The binder covers a mostly helical surface of a DUF2017 domain-containing protein from Opitutae, where nonpolar side chains lie among charged residues and short loops. It is a 68-residue minibinder that meets this surface with two helices and the loop between them. All structures and outcomes here are computed, and none has been tested experimentally.

Target sequence: MIEFQLNVDARLLQSLLPEIEKTFAQSYKNKRHLFKCPITDDEDLIHAWEQGLADDSLEDRLALAKIFKSPKFKYGYVELEESDAEAALRSLTELRLSLRENALSEVRDSELESGNLSLSRRQSSVKVAYFTYLILAEIQESLLASE

Starting binder: MSEEFRRFLSIAAAFFANLEKNGPSSDGTPEQAKNLKEEFEEMAEEWLEEYGEEFGEEIEELLKILKK

Co-folded model of the target and the binder:
């Protein structure tokens, strides 16, 4: 059992949940394209392969969701099993990569690192994605510091 | 579009309220946080002029948070 403090307000996290859910959906689509089943002529094997990808993604998503459902979440405290902590870290990495590949794809890595990305010139969807990117990084750092 | 902008203003207000309460993330720097606040303050002033008739209350709420 791991306990850690979030340095992110719970109401902000709740407001970003739709973006996080959208980002998971995009990440799953990317996984399907990148990890296509190598077997093309066996329906049962193709189905098992795709179900395995879906199950892995669900496991990681559920582990991250436990952070938001922690009983003390409103007070900024999270309790998490160690195996769930590992799965949550995978989710956070997956989400941040998906944001970089999709909503933030036209933002250079140097711009993301410096924070000098001319946000005023970008669409609101890019701004929300950037906010989400930063907040996911903060959750990841809080979780890493607890281990 | 207009409900999307209203939702965006709400998210931005929550983001900057969180930044004021908890400080910059460990991935960021105080300078990055300051630059981001200044950029949004300038945008919000322009938005108040352009969209203040429909979104003035939300934009003014965001400006109040940014000017803390």
């Amino acid at each position: 059992m791991i306990e850690f403090q979030l340095n992110v307000d719970a109401r902000l996290l709740q407001s970003l949940l739709p973006e996080i859910e959208k980002t998971f959906a995009q990440s799953y689509k990317n996984k399907r394209h990148l990890f296509k089943c190598p077997i093309t002529d066996d329906e049962d094997l193709i189905h098992a392969w795709e179900q395995g990808l879906a199950d892995d993604s669900l496991e990681d998503r559920l582990a991250l969701a436990k952070i938001f459902k922690s009983p003390k979440f409103k007070y900024g405290y999270v309790e998490l099993e160690e195996s769930d902590a590992e799965a949550a870290l995978r989710s956070l990495t997956e989400l941040r990569l998906s944001l970089r590949e999709n909503a933030l794809s036209e933002v250079r890595d140097s711009e993301l690192e410096s924070g000098n990305l001319s946000l005023s010139r970008r669409q609101s969807s890019v701004k929300v994605a950037y906010f989400t990117y930063l907040i996911l990084a903060e959750i990841q750092e809080s979780l890493l510091a607890s281990e | 579009m207009s409900e999307e902008f209203r939702r965006f203003l709400s998210i931005a207000a929550a983001f900057f309220a969180n930044l004021e309460k908890n400080g910059p993330s460990s991935d960021g720097t105080p300078e990055q946080a300051k630059n981001l606040k200044e950029e949004f303050e300038e945008m919000a002033e322009e938005w108040l002029e352009e969209y203040g008739e429909e979104f003035g209350e939300e934009i003014e709420e965001l400006l109040k948070i940014l000017k803390k």

Each variant is made from the best design so far, the incumbent, and compared with it. All substitutions are in the binder.

## Positions 39 and 40

What is E39R+F40L likely to do to binding? It is predicted to diminish it greatly. In the starting design, Glu39 of the second helix hydrogen-bonds to the backbone of the target's Leu119 and Ser120, while Phe40 rests against the target's Leu119, Lys127 and Phe131. The variant has no reliable placement on the target, and this pair alone cannot show which substitution is responsible.

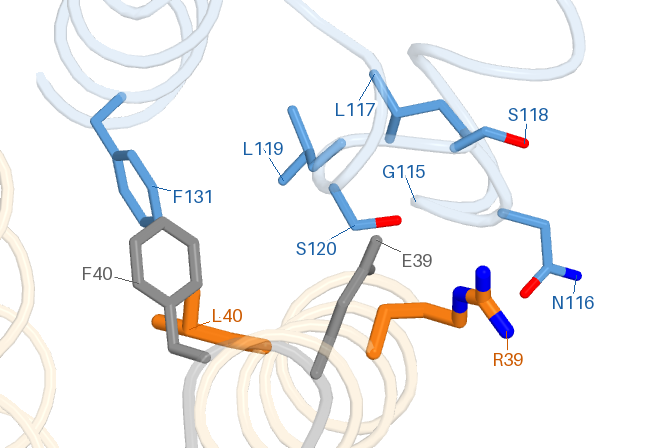
E39R+F40L near the target's Leu119, Ser120 and Phe131, with old side chains gray, new ones orange and target residues blue. These views use one predicted model apiece and draw its polar contacts as dashes; the description keeps to bonds found in a majority of the models.

## Position 11

How does I11F alter the interaction? The modelled interaction is far weaker. Ile11, in the first helix, touches the target's Val128. With phenylalanine no dependable complex emerges, perhaps because the rigid ring needs more room than is available.

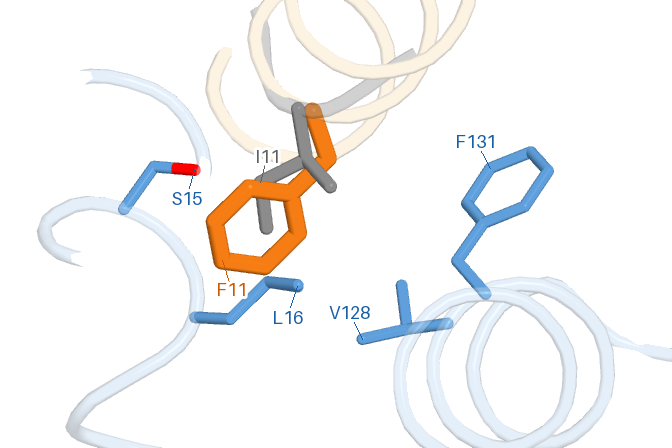
I11F laid onto the earlier pose, beside the target's Leu16, Val128 and Phe131.

## Position 34

Does K34E damage the interface? No, predicted binding holds. Neither lysine nor glutamate at this second-helix position keeps in contact with the target, which probably explains why reversing the charge matters little.

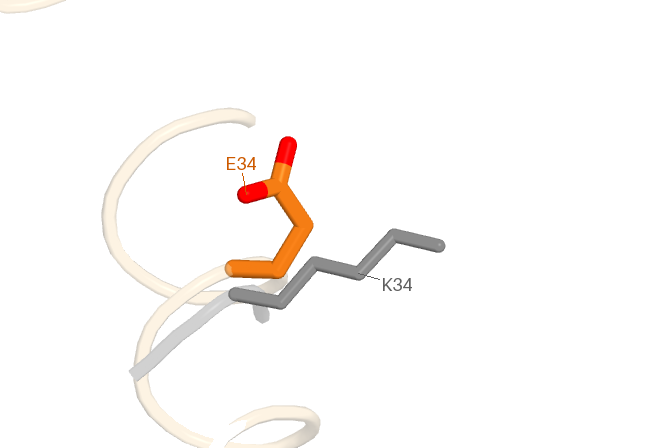
K34E, with no target residue near enough to draw.

## Positions 26 and 35

Is S26A+N35A bad news for binding? No, the prediction is good news, and this variant becomes the incumbent. In the loop, Ala26 gives up serine's side-chain hydrogen bond to the target's Glu138 but keeps the backbone bond and the contact with Glu141. The binder's Ser25 now reaches the target's Leu134.

Position 35 has no lasting target contact either way, though alanine may steady the second helix. Neither substitution can be credited separately.

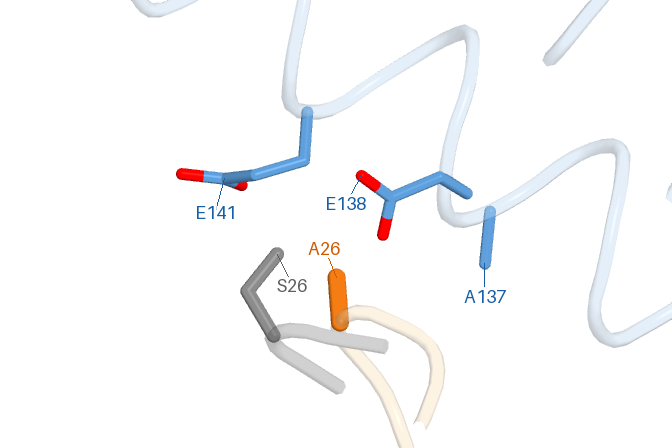
S26A beside the target's Ala137, Glu138 and Glu141.

## Position 22

What would N22R do to binding? It would likely diminish it. Asn22, in the first helix, touches the target's Asn7. Arginine keeps that contact, adds Val8 and hydrogen-bonds to the backbone of the target's Leu6, while the binder's Ser25 shifts from the target's Leu134 to Glu138. The new contacts may not repay that shift or the cost of ordering a long side chain.

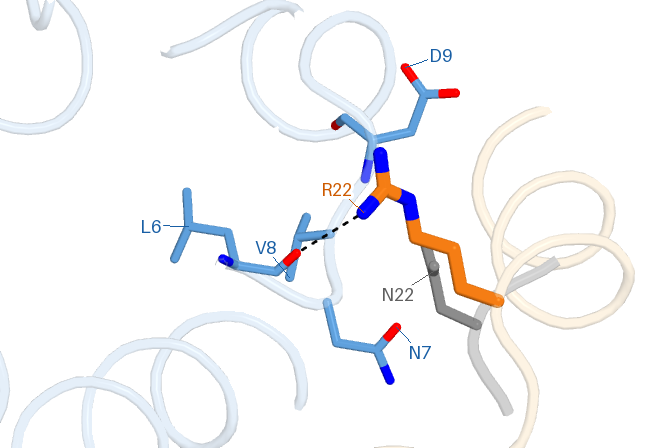
N22R beside the target's Leu6, Asn7, Val8 and Asp9.

## Position 27

How does D27L change the interaction? It is predicted to leave it about the same. The loop's Asp27 forms a salt bridge with the target's Arg96 and touches Ala137. Leucine trades both for contact with the target's Leu134, and neighboring loop contacts rearrange. Nonpolar packing may make up for the lost charge pair. The incumbent keeps Asp27.

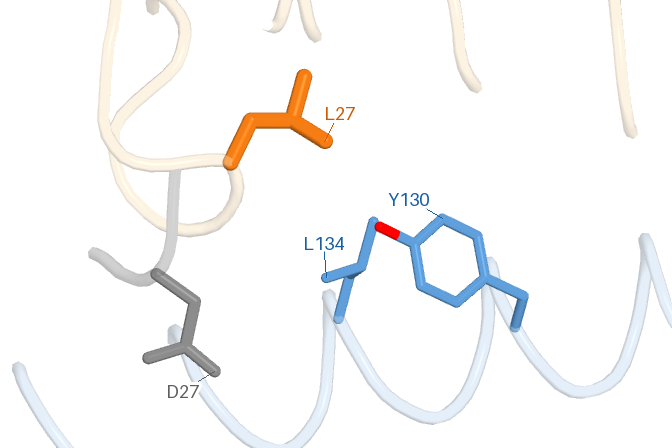
D27L near the target's Tyr130 and Leu134, with the old binder laid onto the new pose.

## Position 39

Does E39R harm the interface? Yes, predicted binding suffers badly. Glutamate can accept hydrogen bonds from the backbone at the target's Leu119 and Ser120, and from the Ser120 hydroxyl. Arginine's side chain is a longer, positively charged donor, so it probably cannot fill that role. No convincing pose remains, showing that this substitution is damaging even without F40L.

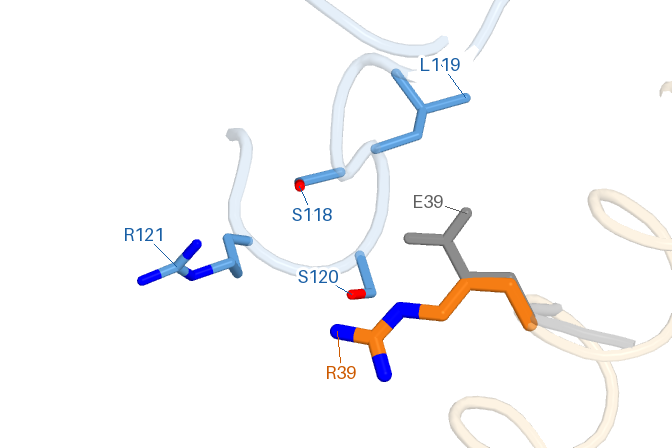
E39R laid onto the earlier pose, beside the target's Leu119, Ser120 and Arg121.

## Position 14

Is A14L bad news for binding? No, predicted binding improves, and Leu14 is carried forward. In the first helix, alanine touches only the target's Leu12, whereas leucine also reaches Arg11. The binder's Ala12 and Phe16 gain contact with the target's Phe131, though its Leu36 loses touch with Leu119. The benefit may come from this resettling as well as from the larger nonpolar side chain.

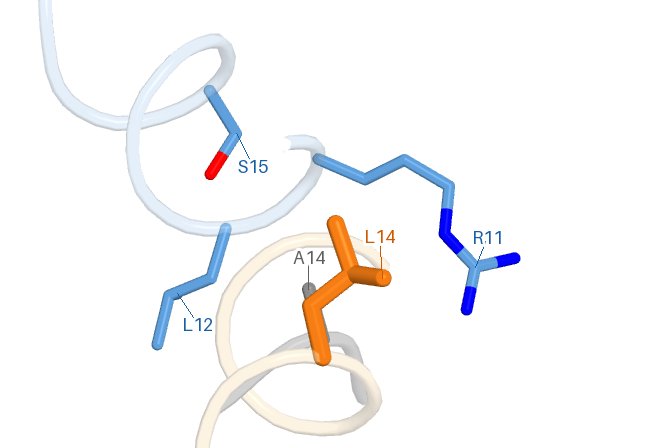
A14L beside the target's Arg11, Leu12 and Ser15.

## Position 27 again

What is D27P likely to do to binding? It is expected to diminish it. Like leucine, proline exchanges the target's Arg96 and Ala137 for Leu134, so the missing salt bridge is unlikely to be the whole explanation. Here the binder's Ala26 also loses its backbone hydrogen bond to the target's Glu138, suggesting that proline's ring constrains this version of the loop unfavorably.

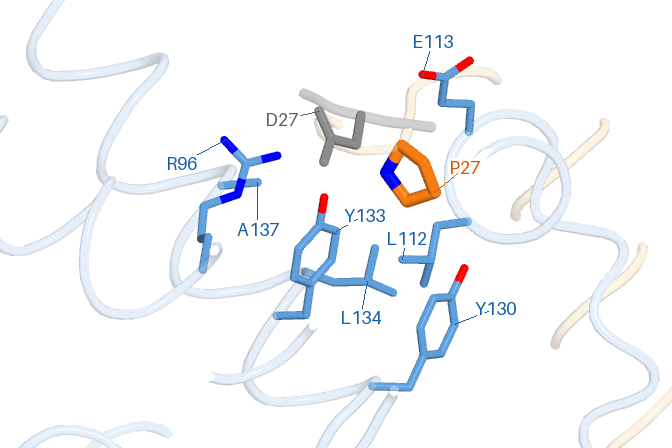
D27P among the target's Arg96, Leu134 and Ala137.

## Positions 14 and 36

How does L14A+L36P alter the interaction? The computed interaction is greatly diminished. Ala14 gives up the target's Arg11, and the binder's Ile11 loses Val128. Pro36 touches the target's Leu119, which leucine only grazes, but proline cannot donate a backbone hydrogen bond and may distort the second helix. That is a plausible cause, although the two substitutions are not separated here.

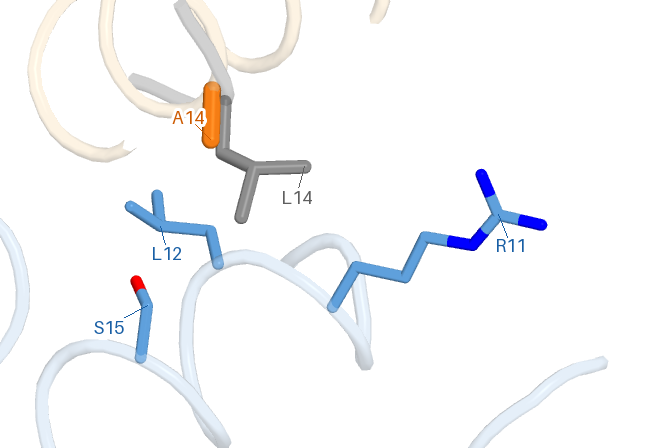
L14A beside the target's Arg11, Leu12 and Ser15.

## Position 28

Does G28L damage the interface? No, it likely benefits binding, and this variant is the new incumbent. The loop's glycine has no stable contact, while leucine lies against the target's Leu134. Covering that nonpolar side chain seems to outweigh the losses, which include the binder's Ser25 contact with the same residue and Glu39's bond to the side chain of the target's Ser120.

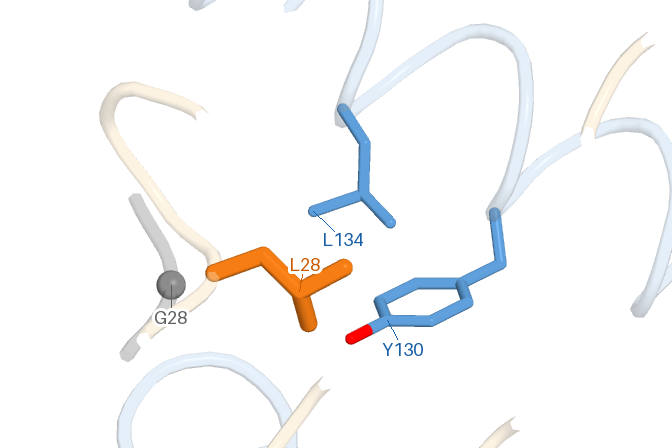
G28L beside the target's Tyr130 and Leu134.

## Positions 27 and 40

Is D27P+F40M bad news for binding? In the prediction it is neither good nor bad, so the incumbent stays. Pro27 leaves the target's Arg96 and Ala137 for Glu113. Met40 only brushes the target's Leu119 and Phe131, where phenylalanine sits firmly, while the binder's Phe8 gains contact with Phe131. Proline's earlier penalty does not appear, and either Leu28 or Met40 could account for the difference.

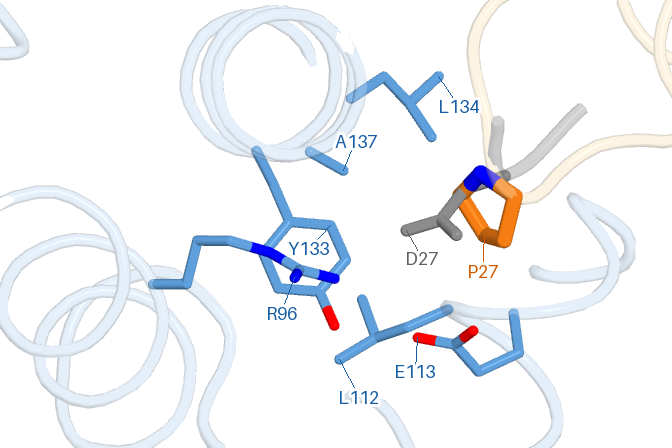
D27P among the target's Arg96, Glu113, Leu134 and Ala137.

## Position 52

What would G52P do to binding? Likely nothing, and it is not kept. This second-helix position makes no lasting target contact with either residue, so any local distortion may spare the interface. The binder's Arg7 loses its hydrogen bond to the backbone of the target's Ser15 without evident cost.

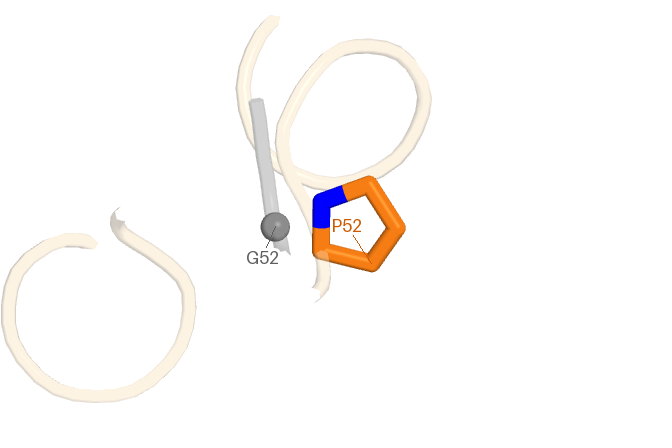
G52P, with no target residue within drawing range.

## Position 5

How does F5W affect the interaction? The modelled interaction is essentially unaltered, and Phe5 stays. Both rings at this first-helix position merely skim the target's Ser124, so tryptophan's extra area seems to go unused.

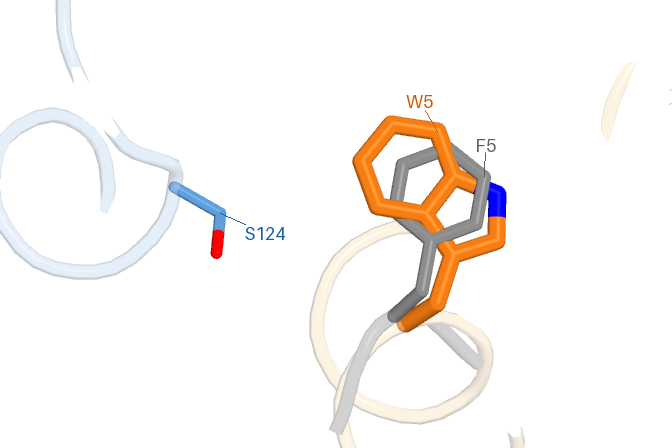
F5W near the target's Ser124.

## Position 14 again

Does L14A hurt the interface? No, binding likely holds, though the incumbent keeps leucine. Alanine retains the target's Leu12 and loses Arg11, while a new salt bridge between the binder's Lys21 and the target's Asp9 may compensate. Leucine's advantage therefore appears to depend on the surrounding design. This also points toward Pro36 in the earlier L14A+L36P loss, although that variant lacked Leu28.

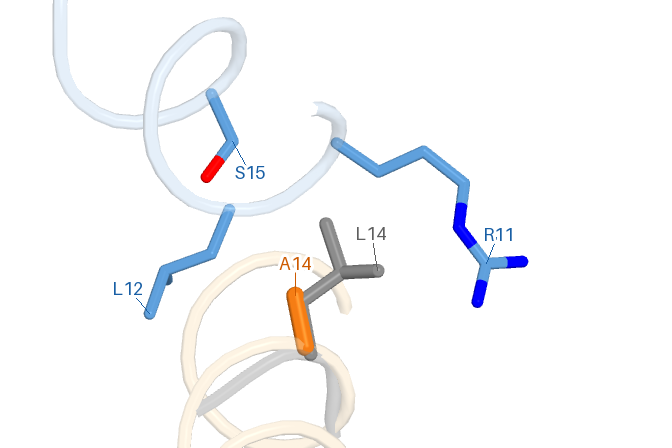
L14A next to the target's Arg11, Leu12 and Ser15.

## Position 7

Is R7H bad news for binding? Neither good nor bad, by prediction, and it is not adopted. Arg7, in the first helix, hydrogen-bonds to the backbone of the target's Ser15, while the shorter histidine holds no contact. That bond also disappears in several other neutral variants, so it probably contributes little.

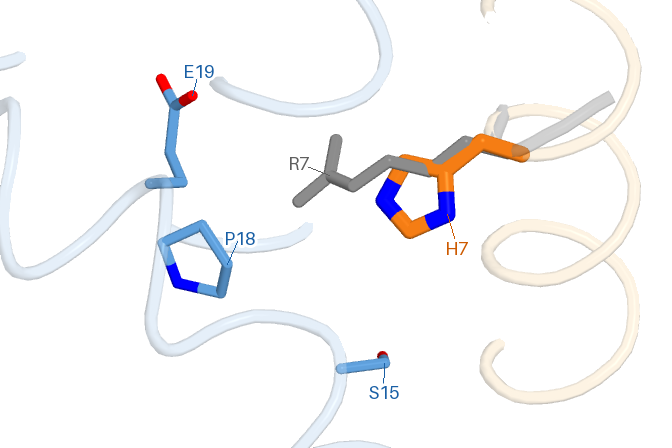
R7H near the target's Ser15, Pro18 and Glu19.

## Position 8

What is F8V likely to do to binding? Very little is expected. Phe8, in the first helix, spans the target's Ser124, Lys127 and Val128, and valine keeps only Ser124. The binder's Ile11 gains the target's Leu16 and Phe131, and its Glu4 reaches Ser124, so repacking may offset the missing ring. The incumbent is unchanged.

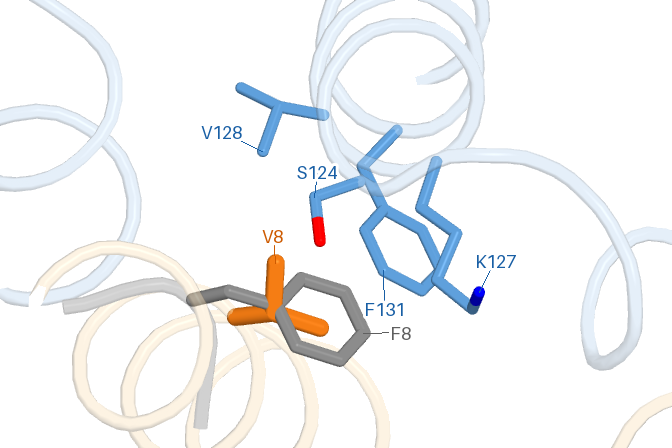
F8V beside the target's Ser124, Lys127, Val128 and Phe131.

## The resulting binder

The best design carries A14L+S26A+G28L+N35A. It has a confidently modelled interface and is predicted to bind far better than the starting binder.

Final binder: MSEEFRRFLSIAALFFANLEKNGPSADLTPEQAKALKEEFEEMAEEWLEEYGEEFGEEIEELLKILKK

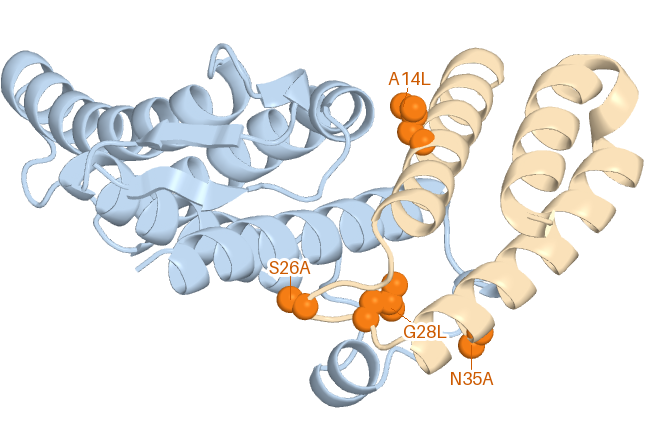
The whole final complex, with the target pale blue, the binder pale orange and side chains that differ from the start as orange spheres.

## What this target wants

The predictions favor nonpolar cover over the target's Leu12, Val128, Phe131, Leu134 and Ile135. The binder's Phe15 spans much of this patch, though it is never varied. Around it, they favor isoleucine over phenylalanine at binder position 11, leucine at 28 against the target's Leu134 and, depending on context, leucine at 14. Ala26 and Ala35 are favored as a pair.

Among polar contacts, the strongest case is for the binder's Glu39 as an acceptor facing the backbone of the target's Leu119 and Ser120. The bonds made by the binder's Arg7 and Asp27 appear replaceable, and positions 5, 8, 34 and 52 tolerate the substitutions tried.

The predictions argue against arginine at binder positions 39 and 22, an aromatic ring at 11 and probably proline at 36. Proline at 27 is neutral at best.